Researcher: Which surface of the target does this antibody Fv cover?

Modeller: Mainly a helix bearing both charged and nonpolar side chains, plus neighbouring loops, on a KTSC domain-containing protein from Roseobacteraceae. The structures and binding changes are all computed, not measured.

Researcher: The target sequence is: MIDIKIIESPLSQSVTVEGHRFNIQIYRGQETSWTLEIVNSNGTSFVWDELFQTGKDALRAALADFKNSQLKIF

The starting Fv is: VH: QVQLVQSGAEVKKPGASVKVSCKGSGYNLENDTFHWVRQAPGQRLEWIGEITQIEGETYYNQKFKGRVTLTVDISASTAYMELSSLRSEDTAVYYCARENLWTSPFNYDMVWGQGTLVTVSS VL: DVVMTQSPLSLPVTPGEPASISCRSSQSLLSSRFSNYLNWYLQKPGQSPQLLIYGVKNRASGVPDRFSGSGSGTDFTLKISRVEAEDVGVYYCMQFRKRPYTFGQGTKVEIK

In silico complex, binder last:
């Protein structure tokens, strides 16, 4: 399978939540919607099952998850 | 601090266009999402669309697609909404609202402009 | 479009007493990760709307703790534990799960 290019959203960023650092990674293929992946300080990653219409939607989903879920899933 | 100041009230005839400005102060506009929302007399708030400059993305409520254009002038710190082919049912107060992106944990905010009355009458 | 329905539409209250506002959506606002995309706004007389509660239960900056939100899926509630004179105005719920984003009809809270 040829995947020529990954496009990273300018909204990708690192955040600190309750003393723990996370990388919010928002990216897509040339013809796909946005993938949301969060990587913790240990390098463990979690990828959302759904894709997002905008990078902003992905960022909102990440922020909502930090607010609502227990940080234990990261 | 963030403030949004909108342009003044306008009276228009049917078929004309209107361009409402929304000037930010205090912070850079490019990372935030600007929403436009209107409220006709006695009606609920109605979302018109959004623009997020850093993503290069603009989304419109399909009800207005083809008649509305949203833009941002970063150098002027101003967002614009232009609505064309006006009709009497477009008479409303038009609001801009700035949704800031997360720049620190859990500090979501949304700031609204003071509103701009657009009256469409013969 | 997602239809948002508020009740009651008019809510006269006595100062110091509680108030409760219901908001129902025609579609679930719940994400795959348990987040609900629902905000509450207050429009005080003669003013523009202001953010009150975001993501169902999170108070915006400067919002007193007498305001609380709850609910999930299609049913949501805003409560004011002890209404004060400054709380008068029209309260709107808004969904941002699906575009176009849509508002409820508004609930006018006023002092008896």
């Amino acid at each position: 399978m040829i995947d020529i290019k990954i496009i990273e959203s300018p909204l990708s960023q690192s955040v600190t939540v309750e003393g723990h650092r996370f990388n919010i990674q928002i990216y897509r293929g040339q013809e796909t919607s946005w993938t949301l992946e969060i990587v913790n300080s240990n390098g463990t990653s979690f990828v959302w099952d759904e894709l997002f219409q905008t990078g902003k939607d992905a960022l909102r989903a990440a922020l909502a998850d930090f607010k609502n879920s227990q940080l234990k899933i990261f | 601090q963030v403030q949004l100041v909108q342009s003044g009230a306008e009276v228009k005839k049917p078929g004309a266009s209107v361009k409402v400005s929304c000037k930010g102060s205090g912070y850079n506009l490019e990372n935030d999402t600007f929403h436009w929302v209107r409220q006709a007399p006695g009606q609920r708030l109605e979302w018109i669309g959004e623009i997020t400059q850093i993503e290069g993305e603009t989304y419109y409520n399909q009800k207005f697609k083809g008649r509305v254009t949203l833009t941002v002038d970063i150098s002027a710190s101003t967002a614009y909404m232009e609505l064309s082919s006006l009709r009497s049912e477009d008479t409303a107060v038009y609001y801009c609202a700035r949704e800031n992106l997360w720049t620190s944990p859990f500090n979501y905010d949304m700031v609204w402009g003071q509103g701009t009355l657009v009256t469409v009458s013969s | 479009d997602v239809v948002m329905t508020q009740s009651p539409l008019s809510l006269p209250v006595t100062p110091g007493e509680p108030a409760s506002i219901s908001c129902r959506s025609s579609q679930s606002l719940l994400s795959s990760r348990f987040s609900n995309y629902l905000n509450w706004y207050l429009q005080k007389p003669g003013q523009s709307p202001q953010l009150l509660i975001y993501g169902v239960k999170n108070r915006a900056s400067g919002v007193p703790d007498r305001f609380s939100g709850s609910g999930s899926g299609t049913d949501f509630t805003l409560k004011i534990s002890r209404v004060e004179a400054e709380d008068v105005g029209v309260y709107y719920c808004m969904q941002f799960r699906k575009r176009p984003y849509t508002f409820g009809q508004g609930t006018k809270v006023e002092i008896k």

Modeller: H: and L: mark the antibody's heavy and light chains, and target residues have no prefix. Numbering runs sequentially along each chain rather than following an antibody scheme. Each step mutates the parent, the best design so far.

Researcher: What comes of H to R at position H:35, E to F at H:55 and L to W at H:101?

Modeller: The design ranks far worse. In the parent, H:E55 hydrogen-bonds to the backbone of G55 and K56, H:L101 rests against K56 and L59, and H:H35 has no lasting contact. Phenylalanine cannot make those bonds, but the mutant cannot be placed reliably, so the cause stays uncertain.

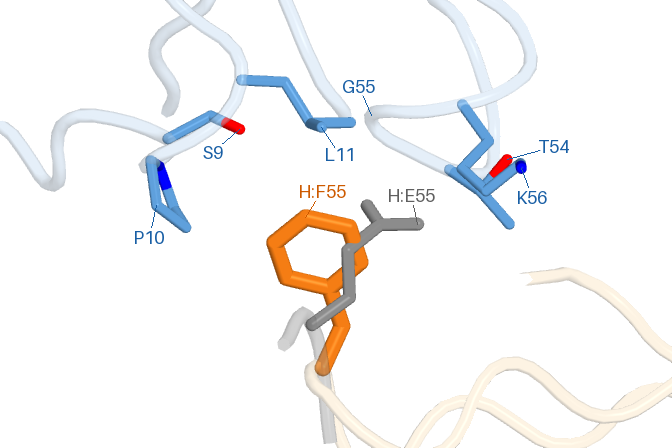
E to F at H:55 near L11, G55 and K56, with the old side chain gray, the new one orange and target residues blue. Here and below, any dashes link polar atoms that lie close in one sampled model; the discussion ignores those that don't recur across predictions.

Researcher: And H to Q at position H:35, L to F at H:101 and F to W at H:106?

Modeller: Predicted binding is essentially unchanged, so the parent stays. H:F101 keeps K56 and L59 and adds L63, H:W106 still lies against V17, F66 and K67, and H:Q35 only grazes the target. The larger rings seem tolerated.

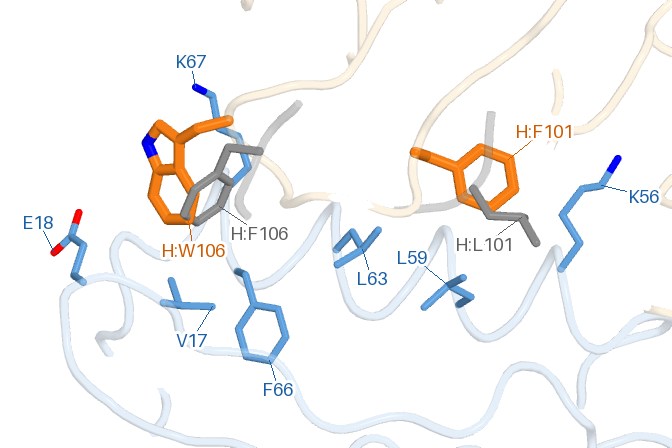
F to W at H:106 and L to F at H:101, with V17, L59, L63 and F66.

Researcher: What about S to N at position L:35?

Modeller: It ranks better and becomes the parent. This CDR-L1 residue keeps its hydrogen bond to N68 and now also meets A64. The longer side chain probably covers more helix while remaining polar.

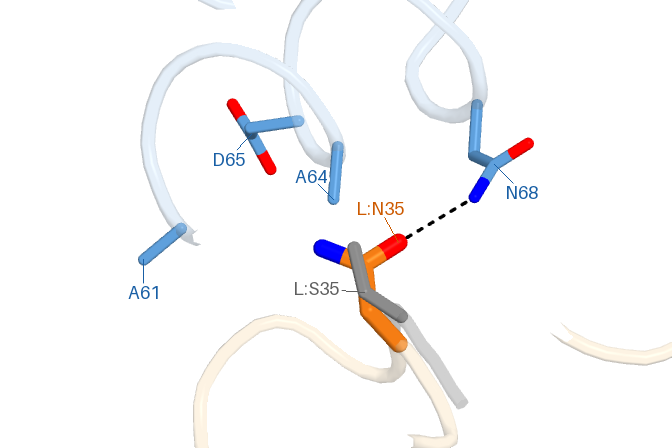
S to N at L:35, beside A64 and N68.

Researcher: How does Y to F at position L:37 fare?

Modeller: Predicted affinity falls sharply. The tyrosine only brushes A61, whereas phenylalanine sits against R60 and A64. Meanwhile H:F106 leaves V17 and F66 for A64, so removing the hydroxyl may disturb how the loops sit.

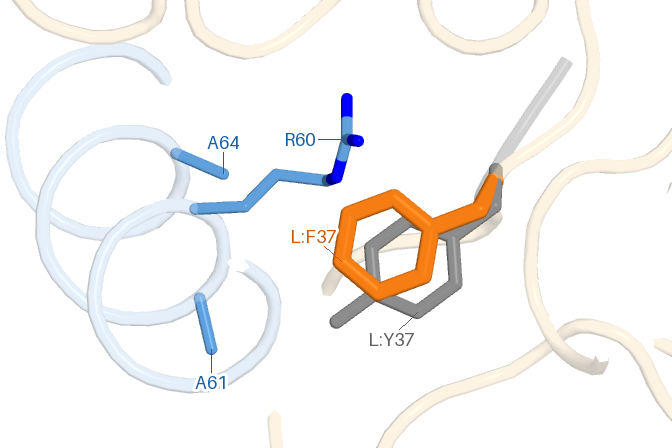
Y to F at L:37, with R60, A61 and A64.

Researcher: And F to G at position L:96?

Modeller: That is expected to be a much weaker binder. The CDR-L3 ring lies against R60, while glycine hardly reaches I73. L:N35 also loses A64 and N68, suggesting that the ring supports the neighbouring loop.

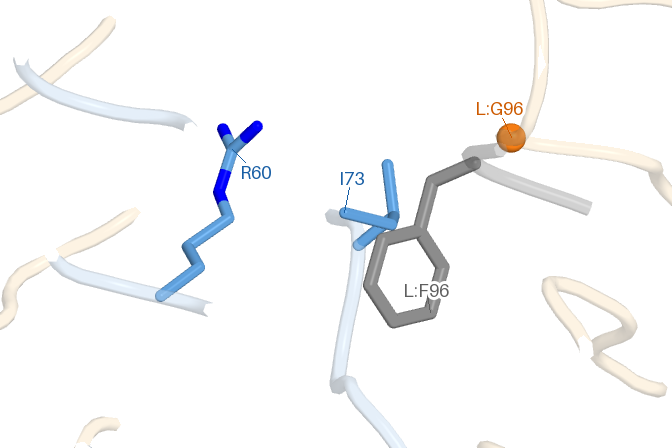
F to G at L:96, with R60 and I73.

Researcher: What follows from E to Y at position H:99, L to T at H:101 and S to Y at L:32?

Modeller: Predicted binding is greatly reduced. The H:99 salt bridge to R60 becomes a hydrogen bond, H:T101 gives up L59 and R60 while gaining L11, and L:Y32 touches E50 without the serine's hydrogen bonds. The antibody also shifts, and no single mutation can be blamed.

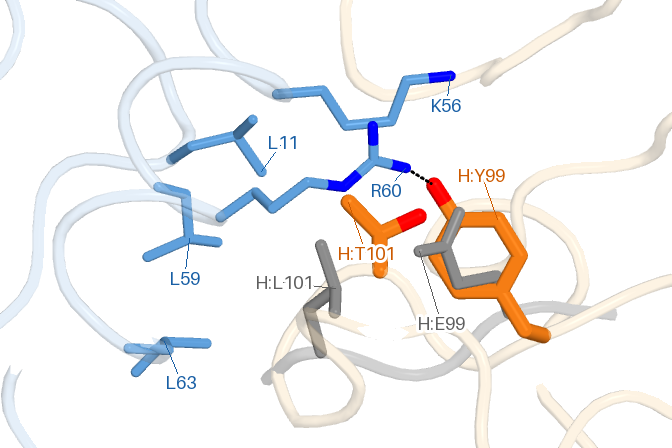
L to T at H:101 and E to Y at H:99, with L11, K56, L59 and R60.

Researcher: And E to S at position H:99 alone?

Modeller: It ranks far worse. Serine loses the R60 salt bridge, and the antibody moves, drawing H:I54 off P10 and H:E55 off L11. The negative charge in CDR-H3 appears to anchor the antibody on this basic patch.

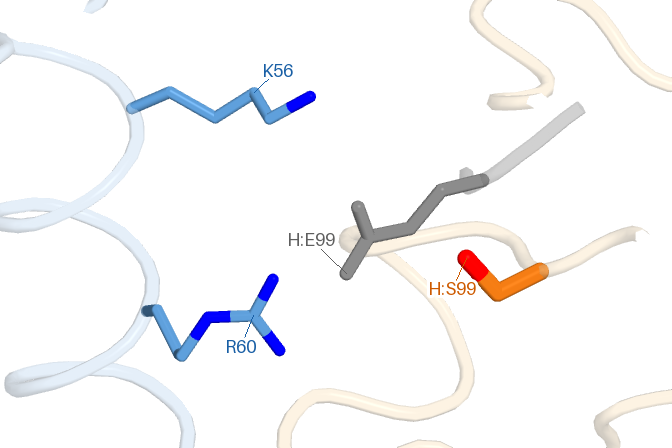
E to S at H:99, near K56 and R60.

Researcher: What does F to G at position H:106 do?

Modeller: The design ranks about the same and is not kept. Contacts with V17, F66 and K67 vanish, while H:W102 picks up L59. Either the ring contributes little or the new contact compensates.

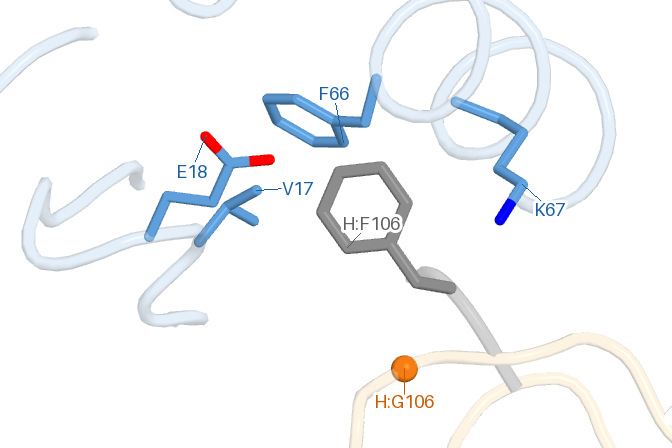
F to G at H:106, with V17, F66 and K67.

Researcher: How about T to L at position H:33, S to K at L:32 and R to Y at L:97?

Modeller: Predicted affinity falls. H:L33 trades a hydrogen bond to K56 for packing, and E50 loses both its hydrogen bonds from L:S32 and its salt bridge with L:R97. Stripping that acid of partners is a plausible cost, though the step does not isolate it.

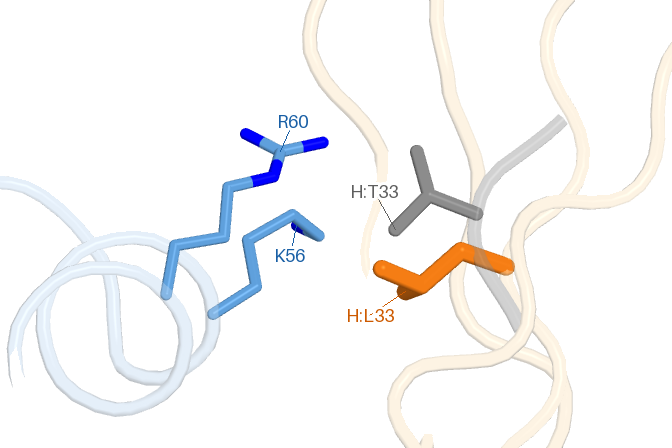
T to L at H:33, beside K56 and R60.

Researcher: And I to A at position H:54, W to F at H:102 and P to T at H:105?

Modeller: Predicted binding is about level, and the parent remains. H:A54 largely lets go of P10 and L11, H:102 has no stable contact either way, and H:T105 just skims K67. Gains elsewhere, including H:N31 against L11, may offset the loss.

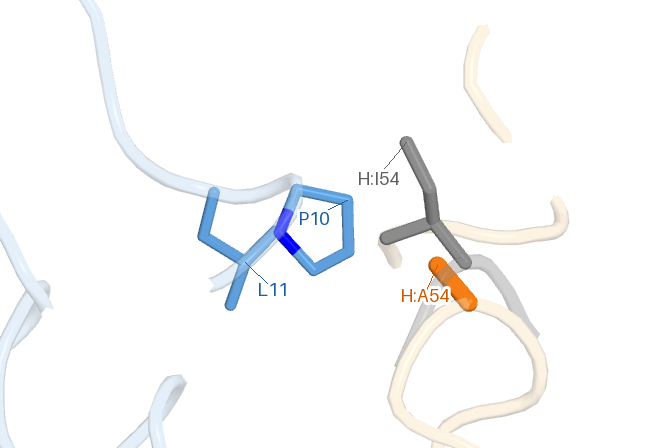
I to A at H:54, with P10 and L11.

Researcher: What happens with R to I at position L:33?

Modeller: A much weaker binder is expected. Isoleucine still contacts F46 and W48 but cannot replace arginine's salt bridge to D65. Nonpolar contact alone seems insufficient where aromatic rings adjoin an acid.

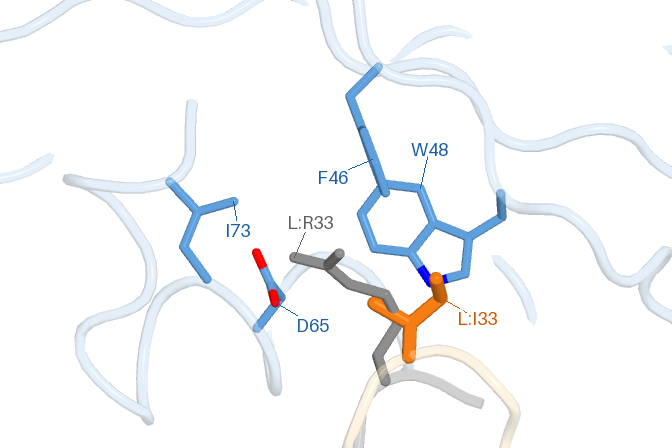
R to I at L:33, with F46, W48 and D65.

Researcher: And S to F at position L:31, R to K at L:33 and F to I at L:96?

Modeller: This ranks worse. L:F31 gains broad contact with W48, E50, F52 and A61, and L:I96 keeps R60. However, L:K33 holds none of arginine's contacts, and L:S32 loses its bonds to E50. Positive charge alone may not substitute for arginine's flat, hydrogen-bonding tip.

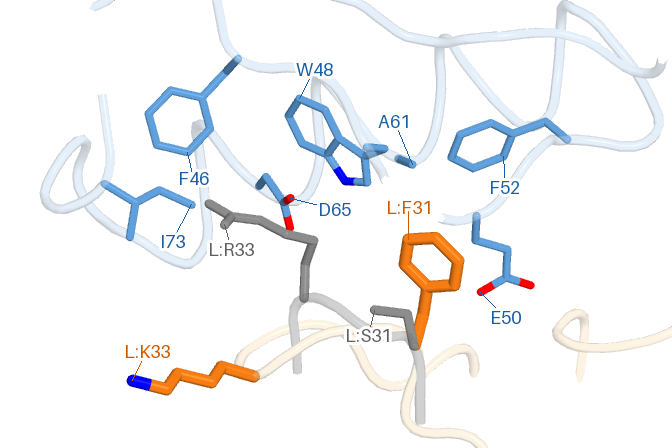
S to F at L:31 and R to K at L:33, with W48, E50, F52 and D65.

Researcher: What about T to Q at position H:33, E to D at H:55 and S to G at L:32?

Modeller: Predicted affinity falls steeply. H:Q33 still bonds to K56, but H:D55 loses the backbone bonds to G55 and K56, and L:G32 loses those to E50. Aspartate, one carbon shorter, may not reach the start of the helix, though the effects are entangled.

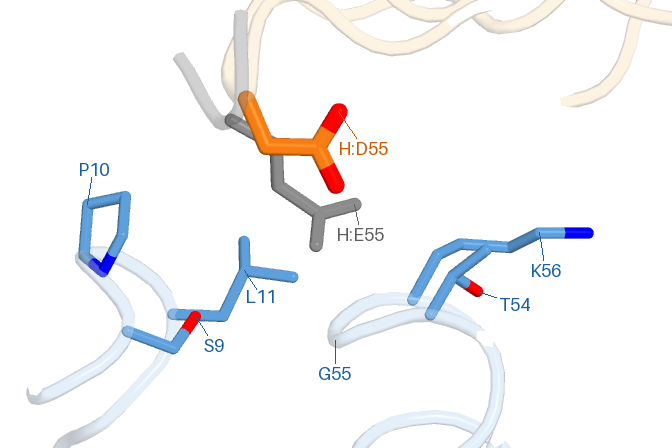
E to D at H:55, near L11, G55 and K56.

Researcher: How do T to A at position H:33, W to F at H:102 and F to L at H:106 fare?

Modeller: Predicted binding is improved, and all three carry forward. H:A33 touches K56 without threonine's hydrogen bond, H:F102 settles on L11 and Q13 where tryptophan has no stable contact, and H:L106 adds L63. H:L101 also gains a backbone bond to Q13. CDR-H3 may fit more closely, but the credit belongs to the set.

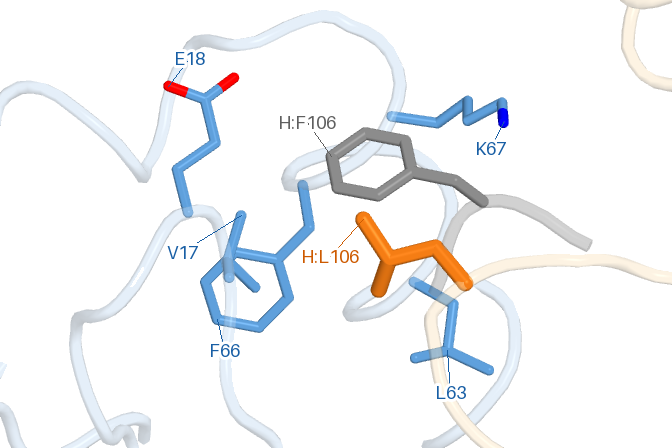
F to L at H:106, with V17, L63, F66 and K67.

Researcher: And N to T at position H:28, N to K at H:100 and K to S at L:57?

Modeller: Predicted binding is reduced. H:100 loses its backbone hydrogen bond to R60, and H:E50 its salt bridge to K56. The other two positions have little or no target contact. An added lysine may be unwelcome near this positive patch.

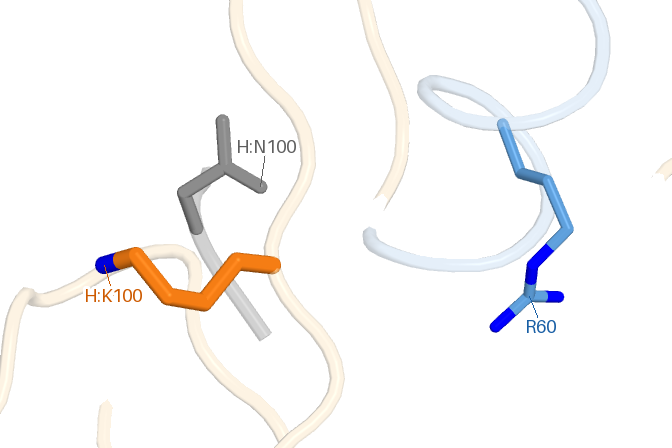
N to K at H:100, with R60.

Researcher: What does Y to F at position L:37 do in this parent?

Modeller: It ranks worse here too. Both rings merely graze A61, so the contacts do not explain the drop.

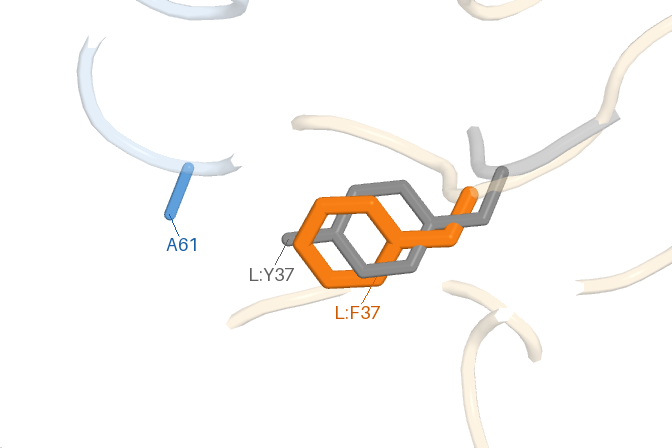
Y to F at L:37, beside A61.

Researcher: How about N to P at position H:100, S to N at L:31 and K to Q at L:98?

Modeller: Predicted affinity rises, making this the parent. H:P100 gives up the backbone bond to R60 and brushes I73, L:N31 comes just within reach of A61, and L:98 stays out of contact. The benefit may be indirect, since H:E50 gains a salt bridge to R60 and H:T52 a hydrogen bond to K56.

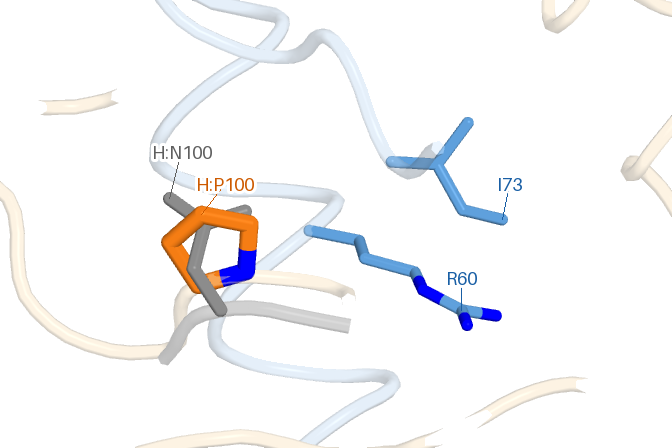
N to P at H:100, with R60 and I73.

Researcher: Which design is best overall?

Modeller: That one, which ranks far better than the start: VH: QVQLVQSGAEVKKPGASVKVSCKGSGYNLENDAFHWVRQAPGQRLEWIGEITQIEGETYYNQKFKGRVTLTVDISASTAYMELSSLRSEDTAVYYCAREPLFTSPLNYDMVWGQGTLVTVSS VL: DVVMTQSPLSLPVTPGEPASISCRSSQSLLNSRFNNYLNWYLQKPGQSPQLLIYGVKNRASGVPDRFSGSGSGTDFTLKISRVEAEDVGVYYCMQFRQRPYTFGQGTKVEIK

It carries H:A33, H:P100, H:F102, H:L106, L:N31, L:N35 and L:Q98. Its confidently predicted interface also holds the target's tail, L71 to F74, between the two chains.

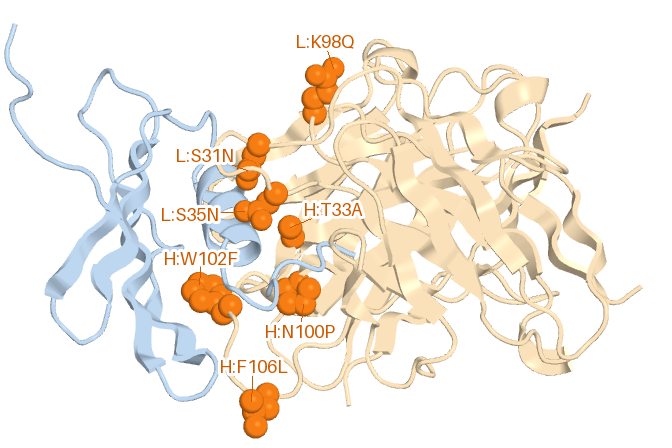
The whole final complex, with the target pale blue, the binder pale orange and side chains that differ from the start as orange spheres.

Researcher: So what does this target want from a binder?

Modeller: The predictions favor glutamates at H:99 and H:50 facing K56 and R60, and another at H:55 reaching the backbone where the helix begins. On the light chain they favor arginine at L:33 for F46, W48 and D65, asparagine at L:35, tyrosine at L:37 and a bulky nonpolar residue at L:96. Combined mutations suggest, less firmly, serine at L:32 for E50 and nonpolar side chains at H:101 and H:102 against L11, while H:106 tolerates very different sizes.

They argue against removing the charge at H:99 or L:33, the hydroxyl at L:37 or the side chain at L:96, and more tentatively against shortening H:55 or placing lysine at H:100.